Scientist: Which surface of the target does this nanobody cover?

Colleague: A short helix, the strands near it and some loops close to the N-terminus of a CENP-V/GFA domain-containing protein from Rubrobacteraceae. Structures and binding outcomes here are all computed, reflecting a prediction model's assessment of the interface rather than any measurement.

Scientist: These are the sequences, numbered straight along each chain with no antibody scheme.

Target: MAGGPHEGGCFCGRVRYRVAGEPLRSAVCHCVSCRRTSGAPSVAWLTFPYRSLSFVSGEPADYRSSDEVSRSFCQGCGTSLTYRHNEDPDTVDVTAASLDRPDEFPPTRHIWLEDKLGWDVANDGLPRFEQGGPPDQR

Starting binder: QVQLVESGGGLVQSGDSLRLSCTASGRTDITFATGWYRQAPGKRRELVADIYDLGPTKYADSVKGRFTISRDNTKDTVYLQMNSLKPEDTAVYYCNALDEYTGEEYWGKGTQVTVSS

Computed backbone of the complex, before any changes:
């Protein structure tokens, strides 16, 4: 499976995407924004070059969750799909759990631990960062 | 090896149109997303438009409705039609091809577009 493409999509199948190559970074984010936009205690993200991502069937809805951040999701079923920061326009994050084979890219770190829920225990030995951490470890 | 050759740049007046071309040669058996970046002096390189093998396109917000990307598969050529040009569109425009399987990128040498008031 050397380098892709990797495919994923929403729960209802209306939105399908493809990502080329390998992720640049992997992280579980515990920030308040990720928790509230997903309804989950944390979200596992995979970072790819923005051009690696294409929506090959359907299109997601976009939501500007702050002045700097756009997120996308399936408006039919609610699955969160992407995150993009306008100061990092050459990258995009996809939700790791929306990939067809999510076990291929396990998380490598936890970020925004200052917002982590106390009952959400992550006993995996991975590096932890109170905020976003070093740029090359996001 | 993939080589990308841009053409069609030049000096035009505000409101004019130009069409850029990007022709790929070498390993043309690769499935490419092909697109255009631009860089003005003192600014970061920014994505302008992309076209993917299956047909999806992407555009920067600043060019939507004015620029159109298209592909001629019989000539391994991607076009950027730039209408209603503005002085802020002045930049070196670079063709970029991305291997949709591996994520490997290839860059052209760039072509200058200058839009005078």
């Amino acid at each position: 499976m050397a380098g892709g493409p990797h495919e994923g999509g929403c729960f209802c199948g209306r939105v399908r995407y493809r990502v080329a190559g390998e992720p640049l970074r992997s992280a579980v984010c515990h920030c308040v924004s990720c928790r509230r936009t997903s309804g989950a205690p944390s979200v596992a993200w995979l970072t790819f070059p923005y051009r690696s991502l294409s929506f090959v069937s359907g299109e997601p809805a976009d939501y500007r969750s702050s002045d700097e951040v756009s997120r996308s999701f399936c408006q039919g079923c609610g699955t969160s799909l992407t995150y993009r920061h306008n100061e990092d326009p050459d990258t995009v994050d996809v939700t790791a759990a929306s990939l067809d084979r999510p076990d291929e890219f396990p998380p490598t770190r936890h970020i925004w631990l200052e917002d982590k829920l106390g009952w959400d225990v992550a006993n995996d030995g991975l590096p932890r960062f109170e905020q976003g951490g070093p740029p090359d470890q996001r | 090896q993939v080589q990308l050759v841009e053409s069609g740049g030049g000096l035009v007046q505000s409101g004019d149109s130009l069409r850029l071309s990007c022709t790929a040669s070498g390993r043309t058996d690769i499935t490419f997303a092909t697109g255009w970046y631009r860089q003005a002096p003192g600014k970061r390189r920014e994505l302008v438009a992309d076209i993917y093998d299956l047909g999806p396109t992407k555009y920067a917000d600043s060019v939507k409705g004015r620029f159109t990307i298209s592909r001629d598969n019989t000539k391994d050529t991607v076009y950027l039609q730039m209408n209603s040009l503005k002085p802020e569109d002045t930049a070196v425009y670079y063709c970029n091809a991305l291997d949709e399987y591996t994520g490997e990128e290839y860059w052209g040498k760039g072509t200058q577009v200058t839009v005078s008031s």

How do they meet?

Colleague: The target's helical Arg51 forms salt bridges with binder Asp50 and Glu105, hydrogen-bonds to Asn96 and the Ala33 backbone, and lies against Tyr37, Leu47 and Leu98. Binder Tyr52 and Lys58 hydrogen-bond to the helix backbone or just beyond it, while Tyr101 reaches target Gly4, Pro5 and Gly21.

Scientist: What does K58R/Y101V do, in CDR2 and CDR3?

Colleague: It ranks better and becomes the baseline. Arg58 keeps lysine's contact with target Tyr50 and the bond to its backbone, but loses the bond to Leu53 and brings positive charge near Arg51. Val101 preserves tyrosine's contacts. Some packing around Arg51 disappears, so the contacts don't explain the gain.

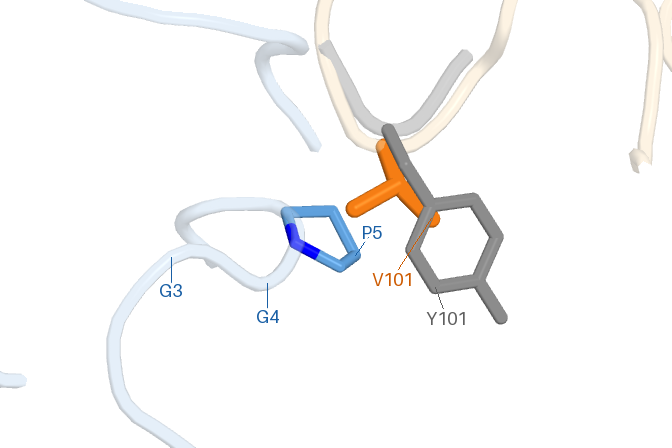
Y101V near target Gly3, Gly4 and Pro5, with the old side chain gray, the new one orange and target residues blue. Here and below, any dashes link polar atoms that lie close in one sampled model; the text counts only contacts that most of the models share.

Scientist: And G35S/R58G, in CDR1 and CDR2?

Colleague: Predicted affinity is far lower, and the model cannot place the binder reliably. Binder Gly35 only grazes target Arg51. Glycine at 58 removes the side chain that holds target Tyr50, a plausible cost, though Ser35 may contribute.

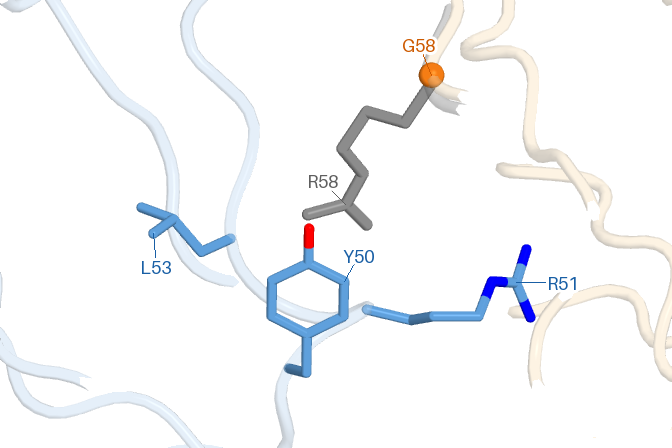
R58G overlaid on the baseline pose, with target Tyr50, Arg51 and Leu53.

Scientist: What about T34L/Y52E, in the same loops?

Colleague: It underperforms in silico. Binder residue 34 stays marginal. Glu52 hydrogen-bonds to target Ser54, but gives up tyrosine's packing there and its bonds to the Arg51 and Leu53 backbone. New contacts elsewhere, including a salt bridge from binder Glu100 to target Arg18, apparently don't compensate.

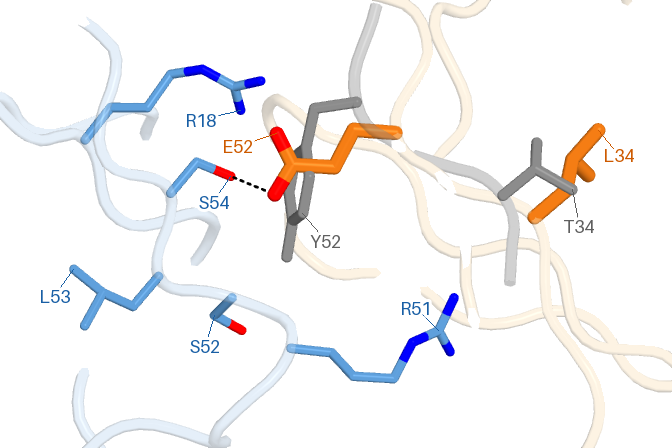
T34L/Y52E with target Arg18, Arg51, Ser52, Leu53 and Ser54.

Scientist: How does R58E/E100D fare?

Colleague: It ranks far worse, with no dependable binding arrangement. In CDR3, Glu100 only skirts target Pro5, Arg18 and Ala20. An acid at 58 might seem to suit nearby target Arg51, but glutamate cannot donate arginine's hydrogen bond to the Tyr50 backbone, which may matter more.

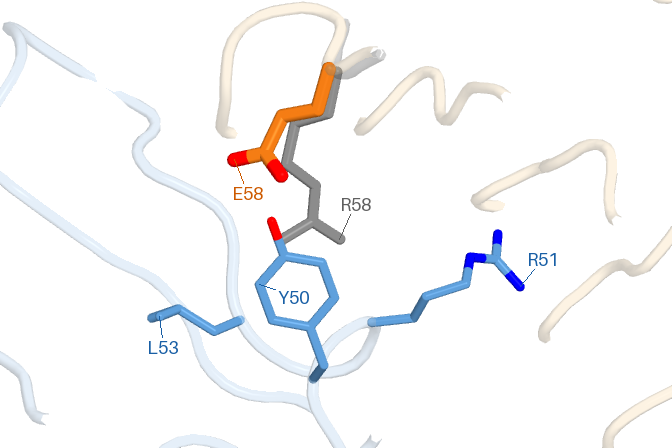
R58E superimposed on the baseline pose, beside target Tyr50, Arg51 and Leu53.

Scientist: Y52R/N96D?

Colleague: That variant ranks far lower, and its placement is uncertain. Binder Tyr52 and CDR3's Asn96 both hydrogen-bond to target Arg51 in the baseline. Arg52 could repel that residue, while Asp96 adds an acid where two already sit. Either might be responsible.

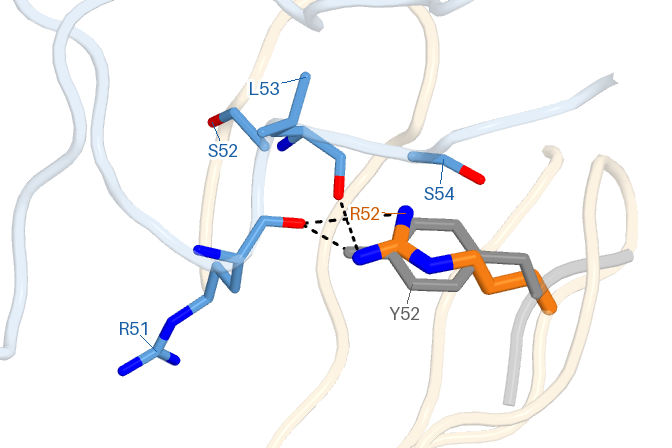
Y52R with target Arg51, Ser52, Leu53 and Ser54.

Scientist: What happens with Y52N/G103L?

Colleague: Predicted affinity falls sharply, and no convincing complex emerges. Asparagine may be too short to replace binder Tyr52 against the target backbone. Leucine also adds bulk to CDR3 where Gly103 just brushes target Ala20 and Gly21.

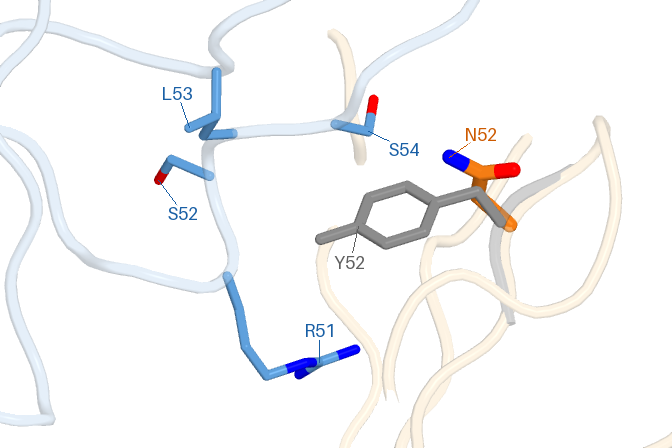
Y52N laid over the baseline pose, near target Arg51, Ser52, Leu53 and Ser54.

Scientist: And D50E/R58I, both in CDR2?

Colleague: It underperforms badly in silico, leaving the docking unresolved. Glu50 keeps the charge that pairs with target Arg51, but its extra length may misplace it. The Ile58 side chain cannot hydrogen-bond to the target's Tyr50 backbone.

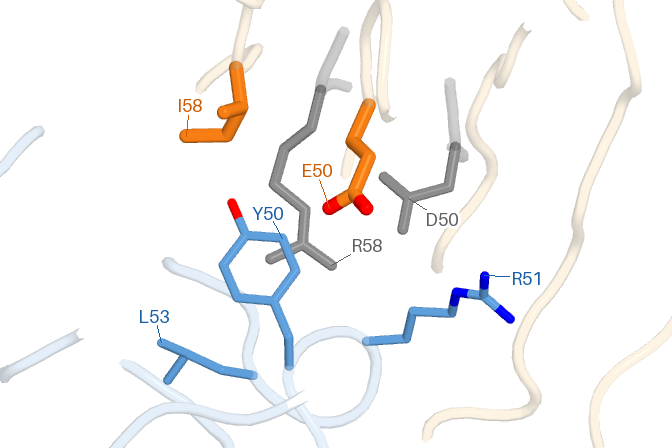
D50E/R58I with target Tyr50, Arg51 and Leu53.

Scientist: What about G35Q/G103V?

Colleague: It ranks much worse, without a trustworthy pose. These binder glycines hardly contact the target, lying near Arg51 and Gly21 respectively, so lost contacts explain little. They may provide room or backbone flexibility that larger residues cannot.

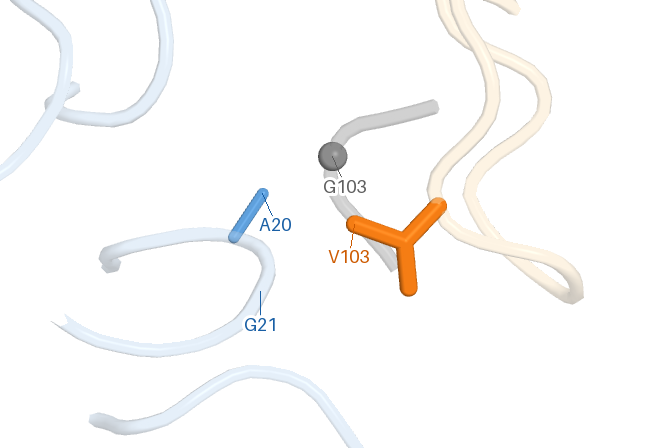
G103V overlaid on the baseline pose, beside target Ala20 and Gly21.

Scientist: N96Q/D99N, within CDR3?

Colleague: This one ranks lower. Gln96 still hydrogen-bonds to target Arg51, and residue 99 remains peripheral to Ala20. Binder Asp50 gains packing against Arg51, but Arg58 loses its bond to the target's Tyr50 backbone. The longer amide may shift the fit, though Asn99 could also matter.

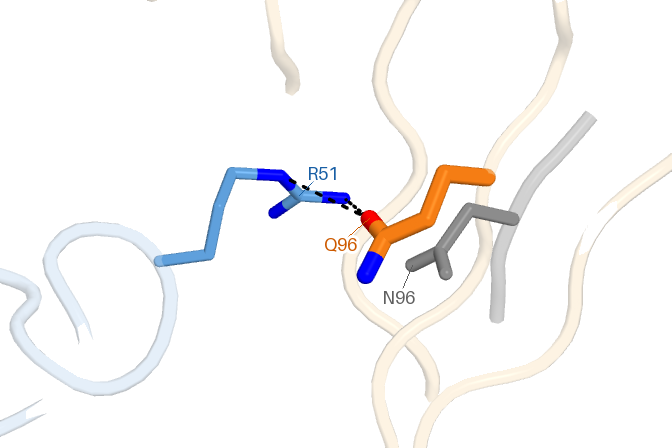
N96Q beside target Arg51.

Scientist: What does E105Q do on its own?

Colleague: Predicted affinity is higher, making this the new baseline. The CDR3 glutamate's salt bridge to target Arg51 goes, and glutamine only brushes Pro49 and Arg51. Perhaps binder Asp50 already satisfies the arginine, so a second acid costs more to strip of water than it returns.

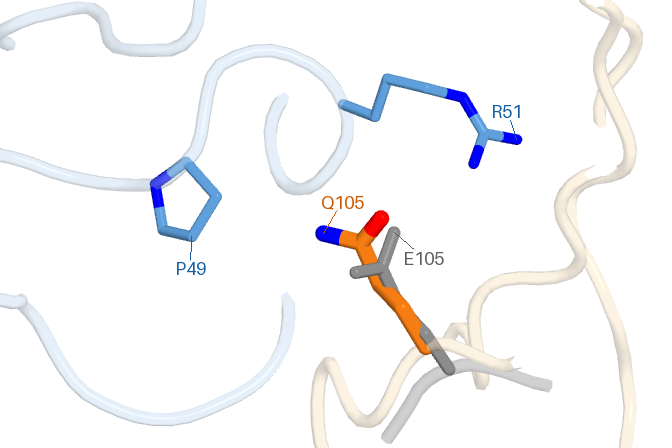
E105Q with target Pro49 and Arg51.

Scientist: And restoring tyrosine with V101Y?

Colleague: It ranks worse. Both binder residues rest against target Pro5 and make a backbone hydrogen bond with Gly21. The ring adds no contact here, but that doesn't explain the drop.

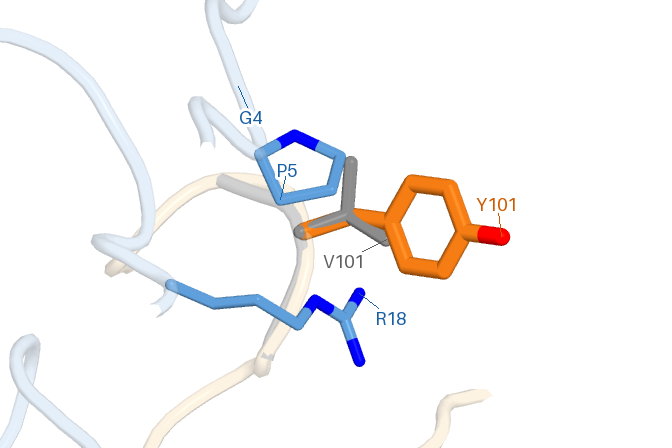
V101Y near target Gly4, Pro5 and Arg18.

Scientist: How about P56N in CDR2?

Colleague: Its ranking is essentially unchanged, so the baseline stays. Proline only skims target Phe55, whereas asparagine hydrogen-bonds to its backbone, and binder Leu54 gains contact with target Val56. A bond at this edge may merely replace one with water.

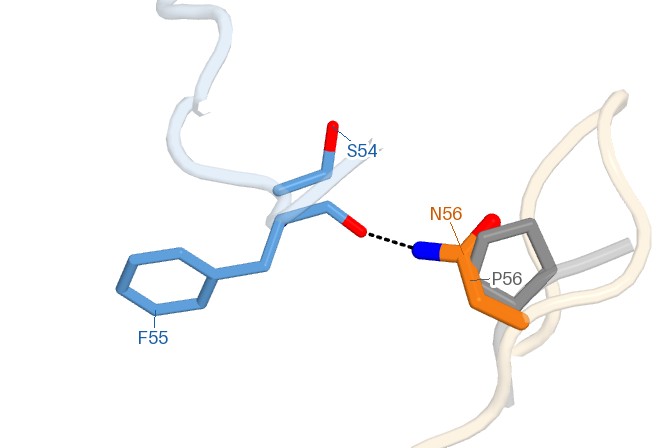
P56N with target Ser54 and Phe55.

Scientist: T34Q/N96Y?

Colleague: It ranks far lower, and the model finds no reliable fit. Binder Thr34 has little contact with target Arg51, while Asn96 hydrogen-bonds to it. A bulky ring there could crowd the arginine, although Gln34's effect isn't separable.

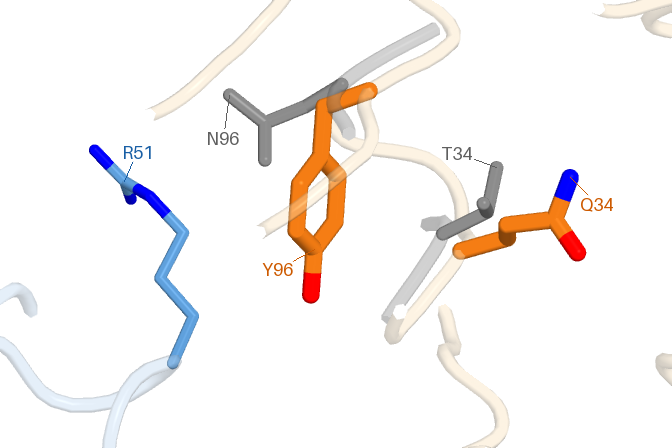
T34Q/N96Y around target Arg51.

Scientist: What about A33V/Q105E?

Colleague: Predicted affinity is much lower, with no settled pose. Binder Glu105 already ranks below glutamine, but earlier designs dock with it. That casts suspicion on Val33, whose branching might disturb CDR1 where the Ala33 backbone bonds to target Arg51.

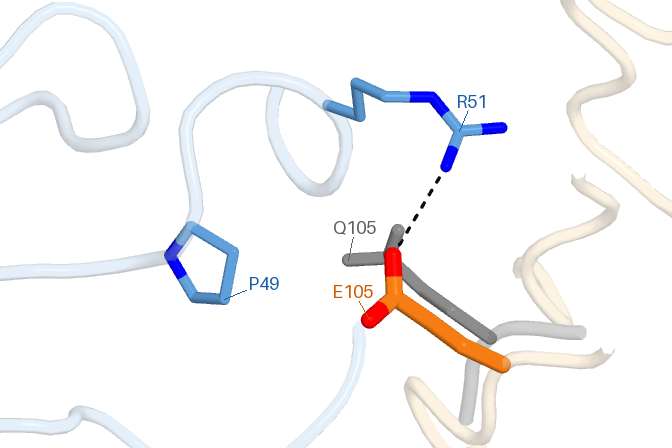
Q105E with target Pro49 and Arg51.

Scientist: And E100A/V101Y?

Colleague: It outperforms the baseline in silico and replaces it. Unlike the marginal glutamate, Ala100 sits against target Pro5 and takes over the backbone bond with Gly21. Tyr101 now bonds to the Gly4 backbone and covers Gly4 and Pro5. Binder Phe32 gains target Pro5, Arg18 and Val19, while Ala33 and Leu47 lose their contacts with the helix. Since V101Y alone ranks worse, Ala100 makes the difference, by itself or with tyrosine, perhaps by letting CDR3 reseat.

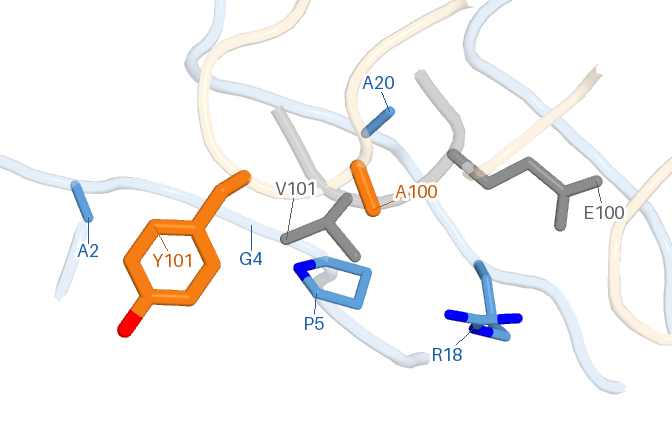
E100A/V101Y with target Ala2, Gly4, Pro5, Arg18 and Ala20.

Scientist: How does Y52L/T102I compare?

Colleague: It ranks far worse, and its binding mode is unclear. Leucine lacks the hydroxyl that lets binder Tyr52 bond to the target's Arg51 backbone, and may fit Ser54 less well. CDR3's Thr102 only grazes target Gly21, but isoleucine could still disturb the loop.

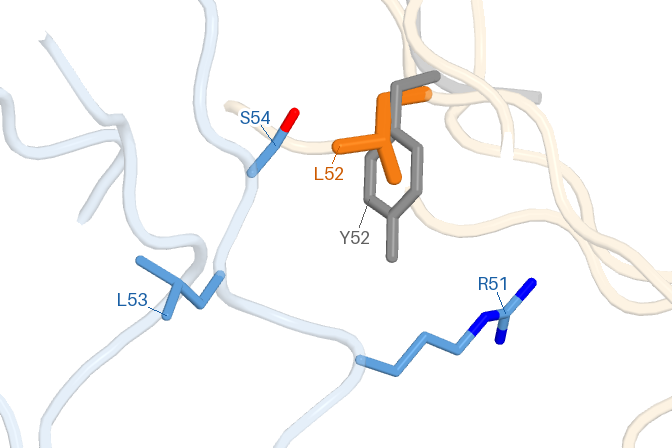
Y52L superimposed on the baseline pose, with target Arg51, Leu53 and Ser54.

Scientist: And L54N/P56Y in CDR2?

Colleague: It underperforms in silico. Binder Leu54 lies against target Arg18 and Val56, whereas polar asparagine only skims the Ser54 to Val56 strand. Tyr56 finds no lasting contact, and binder Phe32 loses target Val19. Reduced nonpolar packing is a plausible cause.

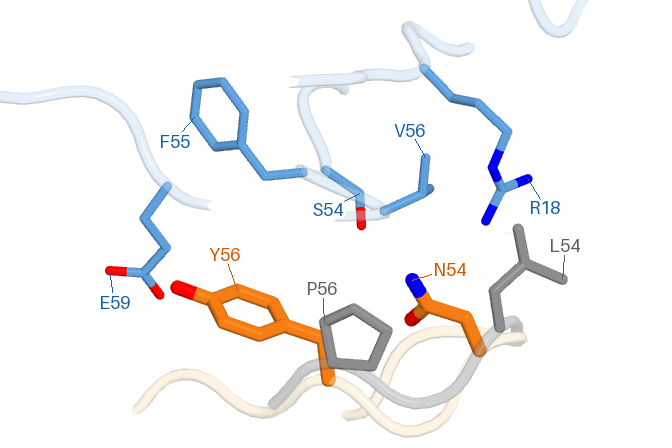
L54N/P56Y with target Arg18, Ser54, Phe55, Val56 and Glu59.

Scientist: Which design comes out best overall?

Colleague: The one carrying K58R/E100A/E105Q, with Tyr101 restored. It ranks far better than the start, and its predicted interface is moderately confident.

Final binder: QVQLVESGGGLVQSGDSLRLSCTASGRTDITFATGWYRQAPGKRRELVADIYDLGPTRYADSVKGRFTISRDNTKDTVYLQMNSLKPEDTAVYYCNALDAYTGEQYWGKGTQVTVSS

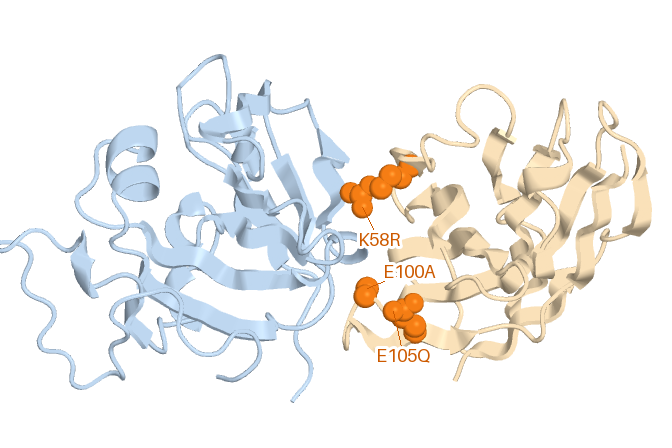
The final complex, with the target pale blue, the binder pale orange and side chains that differ from the start as orange spheres.

Scientist: So what does this target want from a binder?

Colleague: The predictions favor surrounding target Arg51 with one acid, Asp50, neutral amides at Asn96 and Gln105, and packing from Tyr37 and Leu98. They favor Tyr52 and a long basic residue at 58 for bonding to the target backbone around the helix. Binder Phe32 and Leu54 supply nonpolar cover over the strands, and Asp53 pairs with target Arg18. Small Ala100 together with Tyr101 suits the Gly4, Pro5 and Gly21 loops.

They disfavor an acid at binder position 105. They also argue against replacing Tyr52, putting short or acidic residues at 58, or enlarging Ala33, Gly35, Asn96 or Gly103, though those warnings come from paired mutations and are less certain for any single position.